Biochemist: How does a binder cover exposed aromatic rings while also satisfying the charged and polar groups beside them? That is the problem at this site on the MSMEG_0570 family nitrogen starvation response protein from Halomonas.

The target: MPAIHFHVRWPDGSEDQCYSPSTVLKEYFQVGERLSVDAFVERADIALEAASQRVEQKFGFFCSSAMDQSTAIKAKAQQFGNNPQDMVEIIRID

The starting design, an 87-residue minibinder: SSLAKAEAVARRIIQYLVEQGPKAFKANMDKHRKAIRKNMSPEQAKRIIKILKDAMEDEDMQSYMAEMGDDFKEGMMSAIRMIIAAQ

Structural biologist: The rings include target Phe59 and Phe61, with Lys58, Ser22 and Thr23 offering polar partners nearby. All structures and binding effects here come from computation rather than measurement. Each variant is compared with the template, the best design so far.

Biochemist: What do the swaps D58E and D60E do?

Structural biologist: They are computed to be strongly unfavorable. Binder Asp58, in a loop, and Asp60, in helix 4, both form salt bridges with target Lys58. Glutamates keep the charge, yet no reliable pose emerges, suggesting that length matters in at least one place.

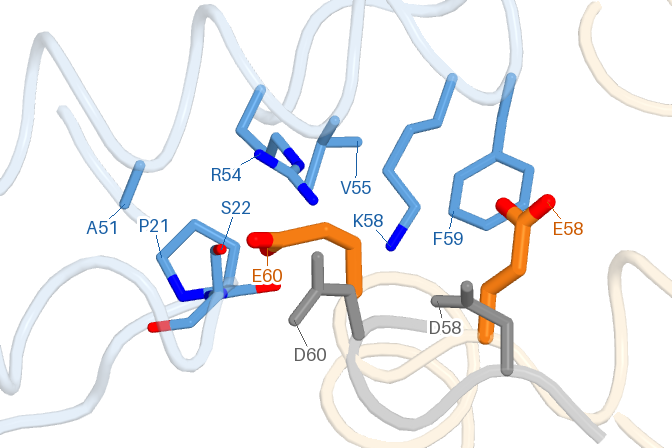
D58E and D60E overlaid on the template pose near target Ser22, Lys58 and Phe59, with old side chains gray, new ones orange and target residues blue. Dashes in these pictures mark polar contacts in a single prediction; the description keeps to bonds found in a majority of the models.

Biochemist: And E59K, S63Q and E67K, along helix 4?

Structural biologist: The predicted effect is strongly negative. Binder Ser63 hydrogen-bonds to the backbone of target Ile4 and Ser20, where glutamine may not fit. The swaps also reverse two charges beside target Thr23 and Tyr19, and the binder's placement becomes uncertain.

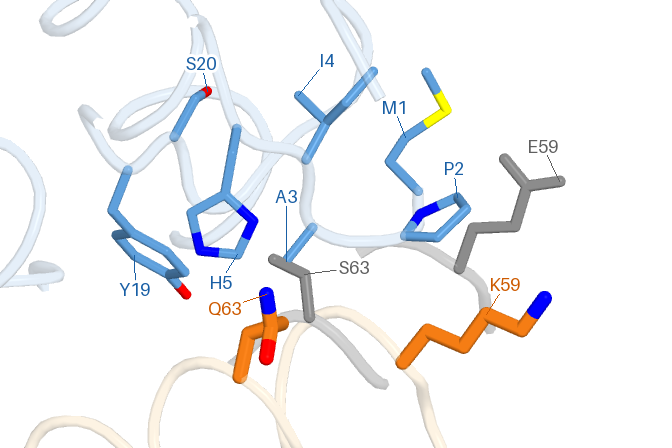
S63Q and E59K near target Met1, Ile4 and Ser20.

Biochemist: What about E59I, A66M and E67Q?

Structural biologist: That set is computed to be highly unfavorable. Binder Ala66 rests against target Pro2 and Ala3, so methionine might crowd them. With two acids also removed and no dependable pose, the cause stays open.

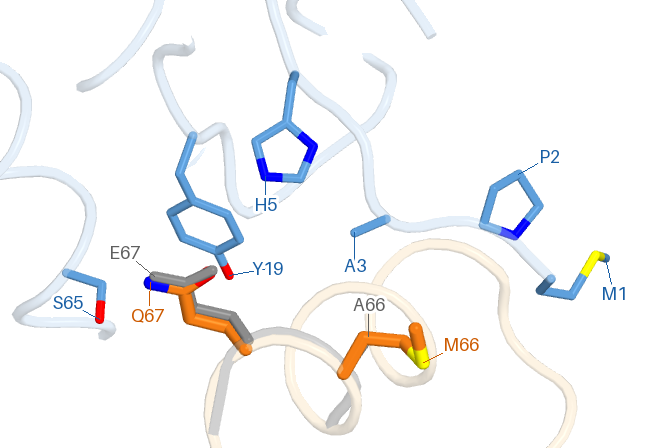
A66M and E67Q near target Pro2, Ala3 and Tyr19.

Biochemist: How does D58W fare with Y64L?

Structural biologist: Its predicted effect is very negative. Tryptophan cannot replace the salt bridge to target Lys58, and leucine lacks the ring that binder Tyr64 lays against target Phe61 and Cys63. Either loss could explain why the docking is unresolved.

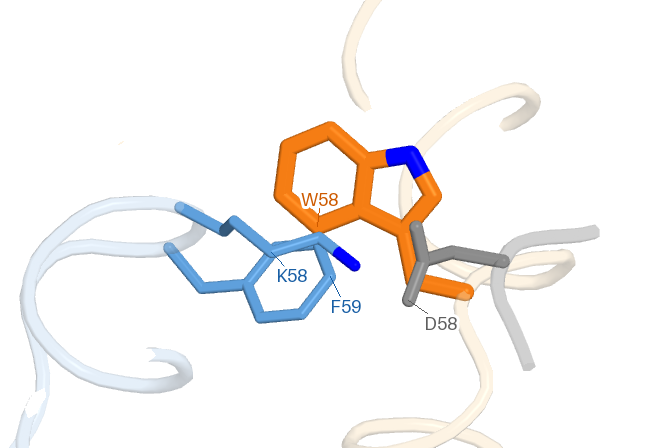
D58W overlaid on the template pose beside target Lys58 and Phe59.

Biochemist: Suppose the swaps are D60Y and Y64E.

Structural biologist: They are computed to be very unfavorable, leaving no trustworthy pose. Besides its salt bridge, binder Asp60 hydrogen-bonds to target Ser22 and the Thr23 backbone. A bulky ring there and an acid beside target Phe61 both look mismatched.

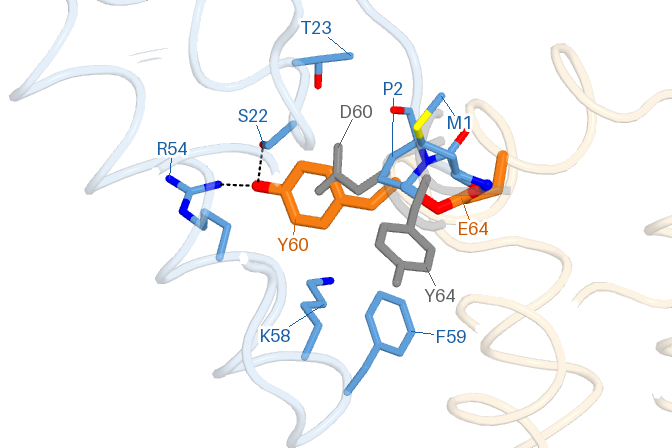
D60Y and Y64E with target Ser22, Thr23, Lys58 and Phe59.

Biochemist: What happens with R11K and D58Y?

Structural biologist: A large negative effect is predicted. Binder Arg11, in helix 1, hydrogen-bonds to the backbone of target Gln57 and Lys58 and leans on Phe59. Lysine may not reproduce those bonds, while tyrosine removes the loop's salt bridge. The resulting arrangement is uncertain.

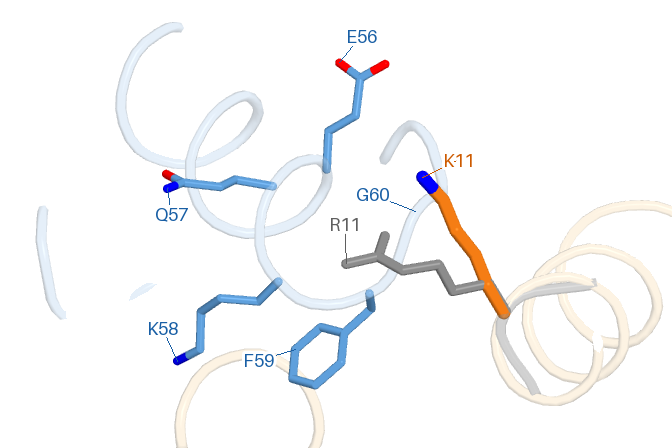
R11K overlaid on the template pose near target Gln57, Lys58 and Phe59.

Biochemist: And R11K paired with M68L?

Structural biologist: This too is computed to be strongly unfavorable, without a credible pose. Binder Met68 only grazes target Ser65, so I suspect the loss of arginine's branched donor group, though neither swap is isolated.

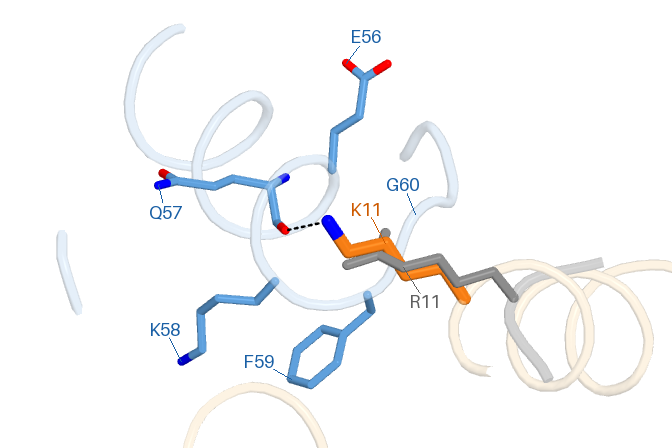
R11K beside target Gln57, Lys58 and Phe59.

Biochemist: What comes of A55L and D58K?

Structural biologist: The predicted effect is sharply negative. In the template, binder Ala55, in helix 3, and Asp58 both touch target Phe59. The variant sits differently, with neither position in steady contact. Added bulk, or repulsion from target Lys58, could be responsible.

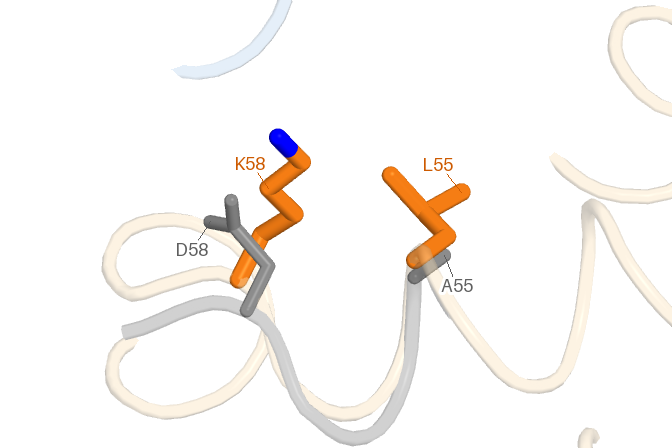
A55L and D58K, with the template overlaid on the variant's pose.

Biochemist: How about Q15E with M68A?

Structural biologist: The pair is computed to be highly unfavorable, and cannot be placed reliably. Binder Gln15 and Met68 merely brush target Gly60 and Ser65, respectively, so the contacts don't explain an effect this large.

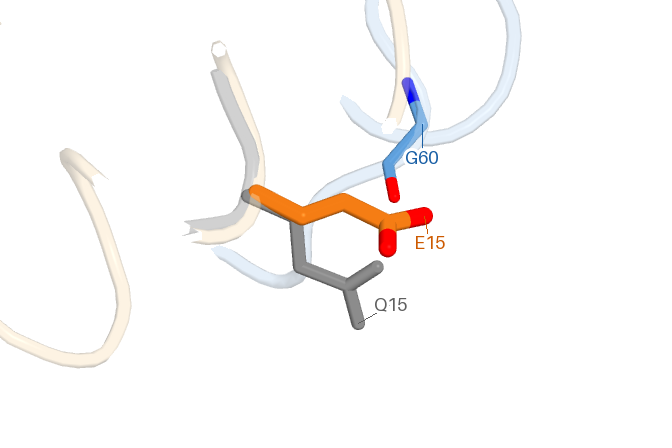
Q15E overlaid on the template pose near target Gly60.

Biochemist: Take V18Y, E59D and D60Q together.

Structural biologist: Their predicted effect is strongly negative, with no clear pose. Binder Val18 meets target Phe61, and binder Glu59 meets target Thr23. Resizing them may spoil the fit, while glutamine at binder position 60 gives up the charge that pairs with target Lys58.

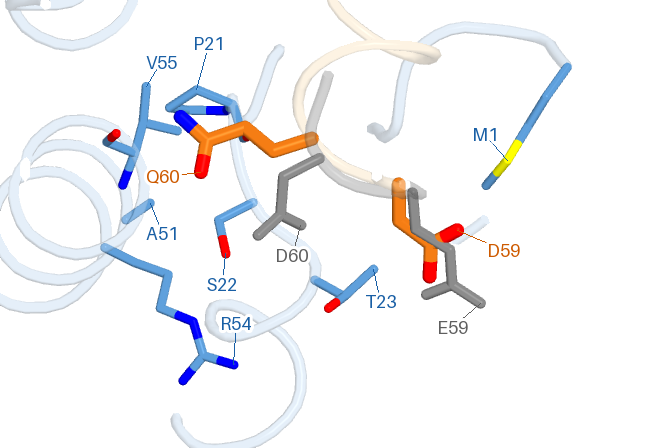
E59D and D60Q overlaid on the template pose near target Ser22 and Thr23.

Biochemist: What do D58N and E59A give?

Structural biologist: They are computed to be very unfavorable. The binder shifts, and these positions lose their contacts with target Lys58, Phe59 and Thr23. Asparagine is close to aspartate in size, which points toward charge, although two acids disappear at once.

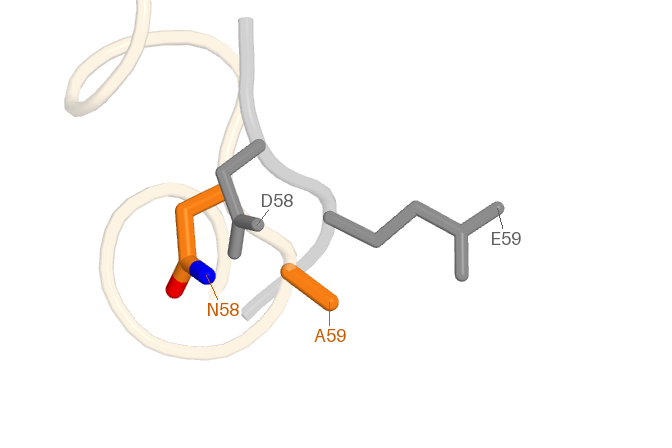
D58N and E59A, with the template overlaid on the variant's pose.

Biochemist: And R11W, I14S and M68L?

Structural biologist: The predicted effect is heavily negative, and the docking is doubtful. Tryptophan probably cannot make binder Arg11's bonds to the target backbone, and serine offers target Phe61 much less nonpolar surface than binder Ile14 does.

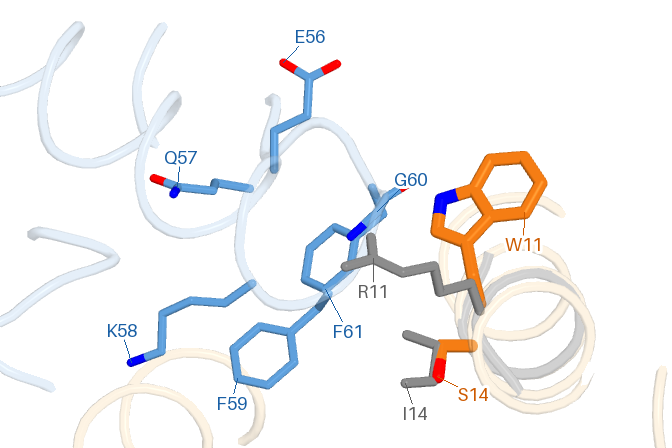
R11W and I14S overlaid on the template pose near target Gln57, Phe59 and Phe61.

Biochemist: What about Q15R with M68K?

Structural biologist: That variant is computed to be favorable and becomes the template. Binder Arg15 hydrogen-bonds to the backbone of target Gly60, which glutamine hardly reaches. Binder Lys68 just skims target Ser65, as methionine does. The new bond is the likelier explanation, but the swaps arrive together.

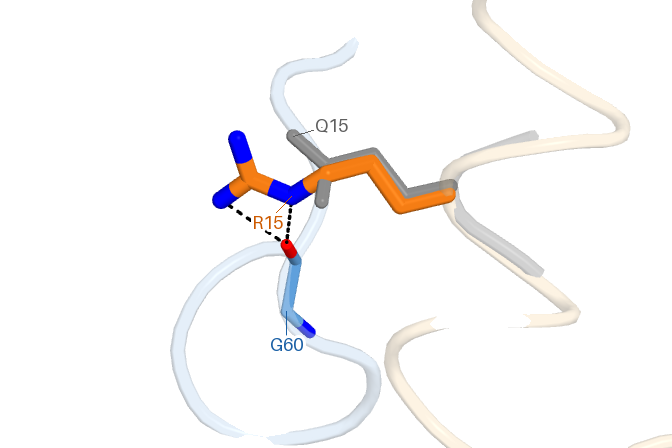
Q15R beside target Gly60.

Biochemist: On that template, what do A55K and Q62R do?

Structural biologist: Their predicted effect is strongly negative. Binder Lys55 still touches target Phe59 and adds a hydrogen bond to the target Lys58 backbone, while binder Arg62 retains the contact with target Met1. However, binder Met61 loses its packing against target Phe61, which may outweigh the extra bond.

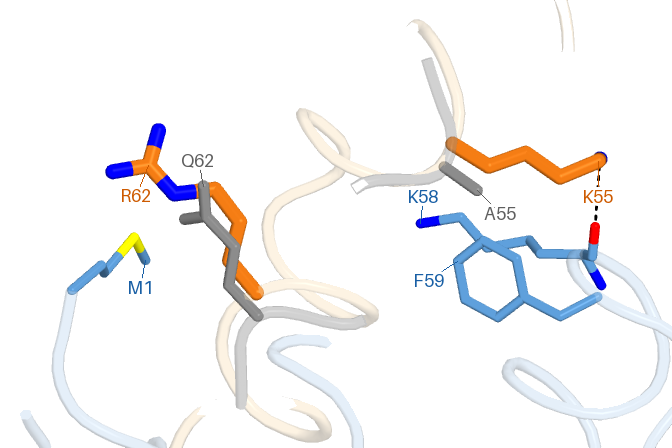
A55K and Q62R with target Met1, Lys58 and Phe59.

Biochemist: How do R11Q and A66I compare?

Structural biologist: They are computed to be highly unfavorable. Binder Gln11 lies against target Phe59 and Gly60 without arginine's hydrogen bonds. Binder Ile66 gives up target Pro2 and Ala3 and scarcely reaches Met1. Binder Glu59 and Gln62 also lose target Met1. A new contact between binder Ile14 and target Phe59 apparently cannot compensate.

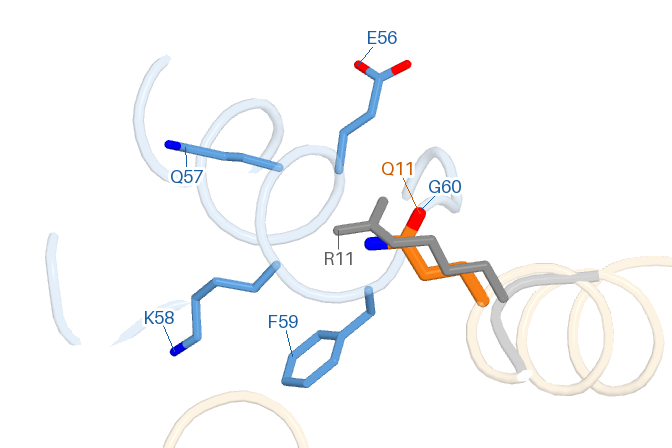
R11Q near target Gln57, Phe59 and Gly60.

Biochemist: Consider R15Y, S63W and E67V.

Structural biologist: A large negative effect is predicted, with no settled pose. The swaps remove side chains that bond to the target backbone at Gly60, Ile4 and Ser20, and tryptophan is probably too large for binder Ser63's niche.

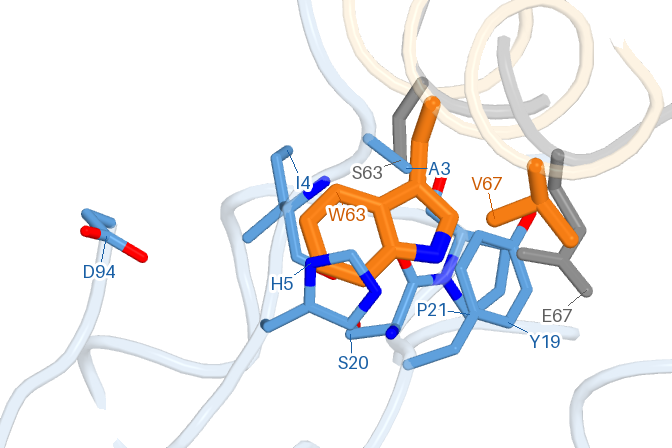
S63W and E67V overlaid on the template pose near target Ile4, Tyr19 and Ser20.

Biochemist: What follows from I14Y, Y64F and K68M?

Structural biologist: The predicted effect is about neutral, so the template stays. Binder Tyr14 reaches target Phe59 as well as Phe61, while binder Met68 makes no steady contact. Binder Phe64 keeps target Phe61 and Cys63, suggesting that tyrosine's hydroxyl is dispensable there, though gains and losses could cancel.

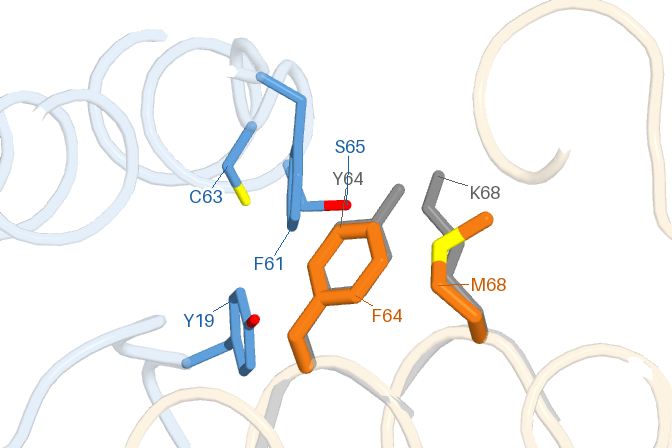
Y64F and K68M near target Phe61, Cys63 and Ser65.

Biochemist: And S63T with E67K?

Structural biologist: That combination is computed to be very unfavorable, leaving the placement unclear. Threonine keeps a hydroxyl, but its methyl may crowd the target backbone at Ile4 and Ser20. The charge reversal beside target Tyr19 could equally be responsible.

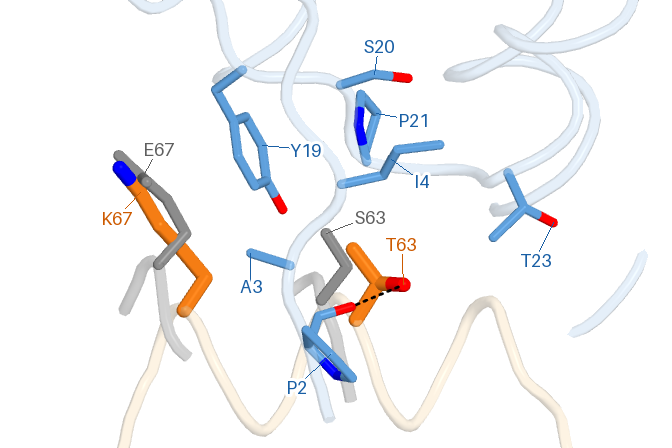
S63T and E67K near target Ile4, Tyr19 and Ser20.

Biochemist: What do I14F, K31E and E67H do?

Structural biologist: The predicted effect is positive, and all three carry forward. Binder Phe14 spans target Phe59 and Phe61, where isoleucine meets only Phe61. Binder His67 stays against target Tyr19 and adds a hydrogen bond to Ser65, and binder Arg11 gains packing against target Gly60. Binder position 31, in helix 2, has no steady contact before or after. The added contacts plausibly help, but no swap earns the credit alone.

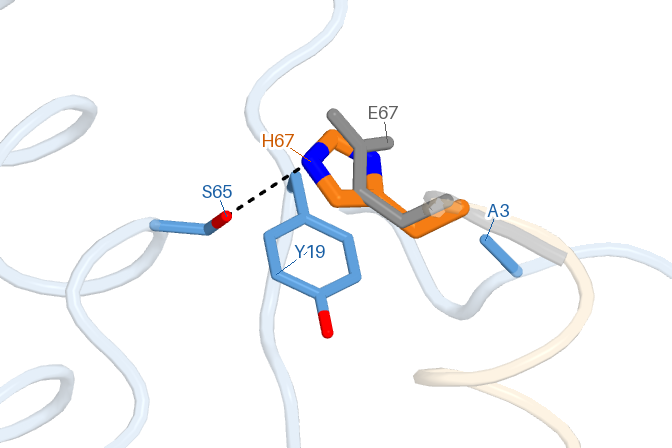
E67H with target Ala3, Tyr19 and Ser65.

Biochemist: Which design is best overall?

Structural biologist: That last variant, computed to be far more favorable than the start. It carries I14F, Q15R, K31E, E67H and M68K.

Its sequence: SSLAKAEAVARRIFRYLVEQGPKAFKANMDEHRKAIRKNMSPEQAKRIIKILKDAMEDEDMQSYMAHKGDDFKEGMMSAIRMIIAAQ

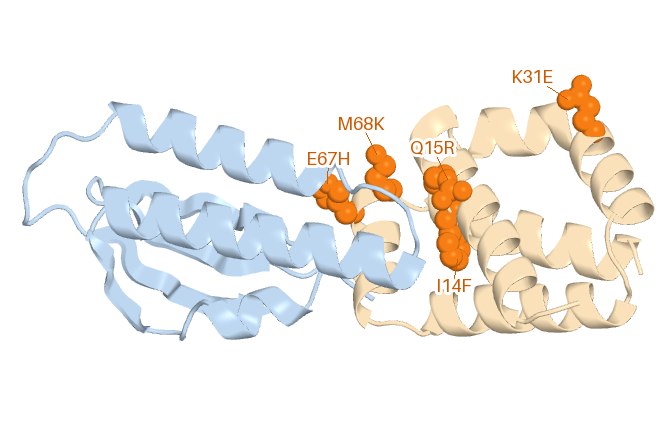
The final complex, with the target pale blue, the binder pale orange and side chains that differ from the start as orange spheres.

Biochemist: So what does this target want from a binder?

Structural biologist: The predictions favor nonpolar cover for target Phe59 and Phe61: aromatic rings at binder positions 14 and 64, supported by Val18, Ala55 and Met61. Around that patch, they favor binder arginines at 11 and 15, bonding to the target backbone at Gln57 and Gly60, and binder aspartates at 58 and 60, pairing with target Lys58. Binder Asp60 also engages target Ser22 and Thr23. Small binder residues, Ser63 and Ala66, suit the target's N-terminal stretch, and binder His67 suits target Tyr19 and Ser65.

Because every variant combines swaps, these preferences are inferences. The predictions argue against lengthening, neutralizing or reversing the two aspartates, replacing binder Arg11, or adding bulk at binder positions 55, 63 and 66.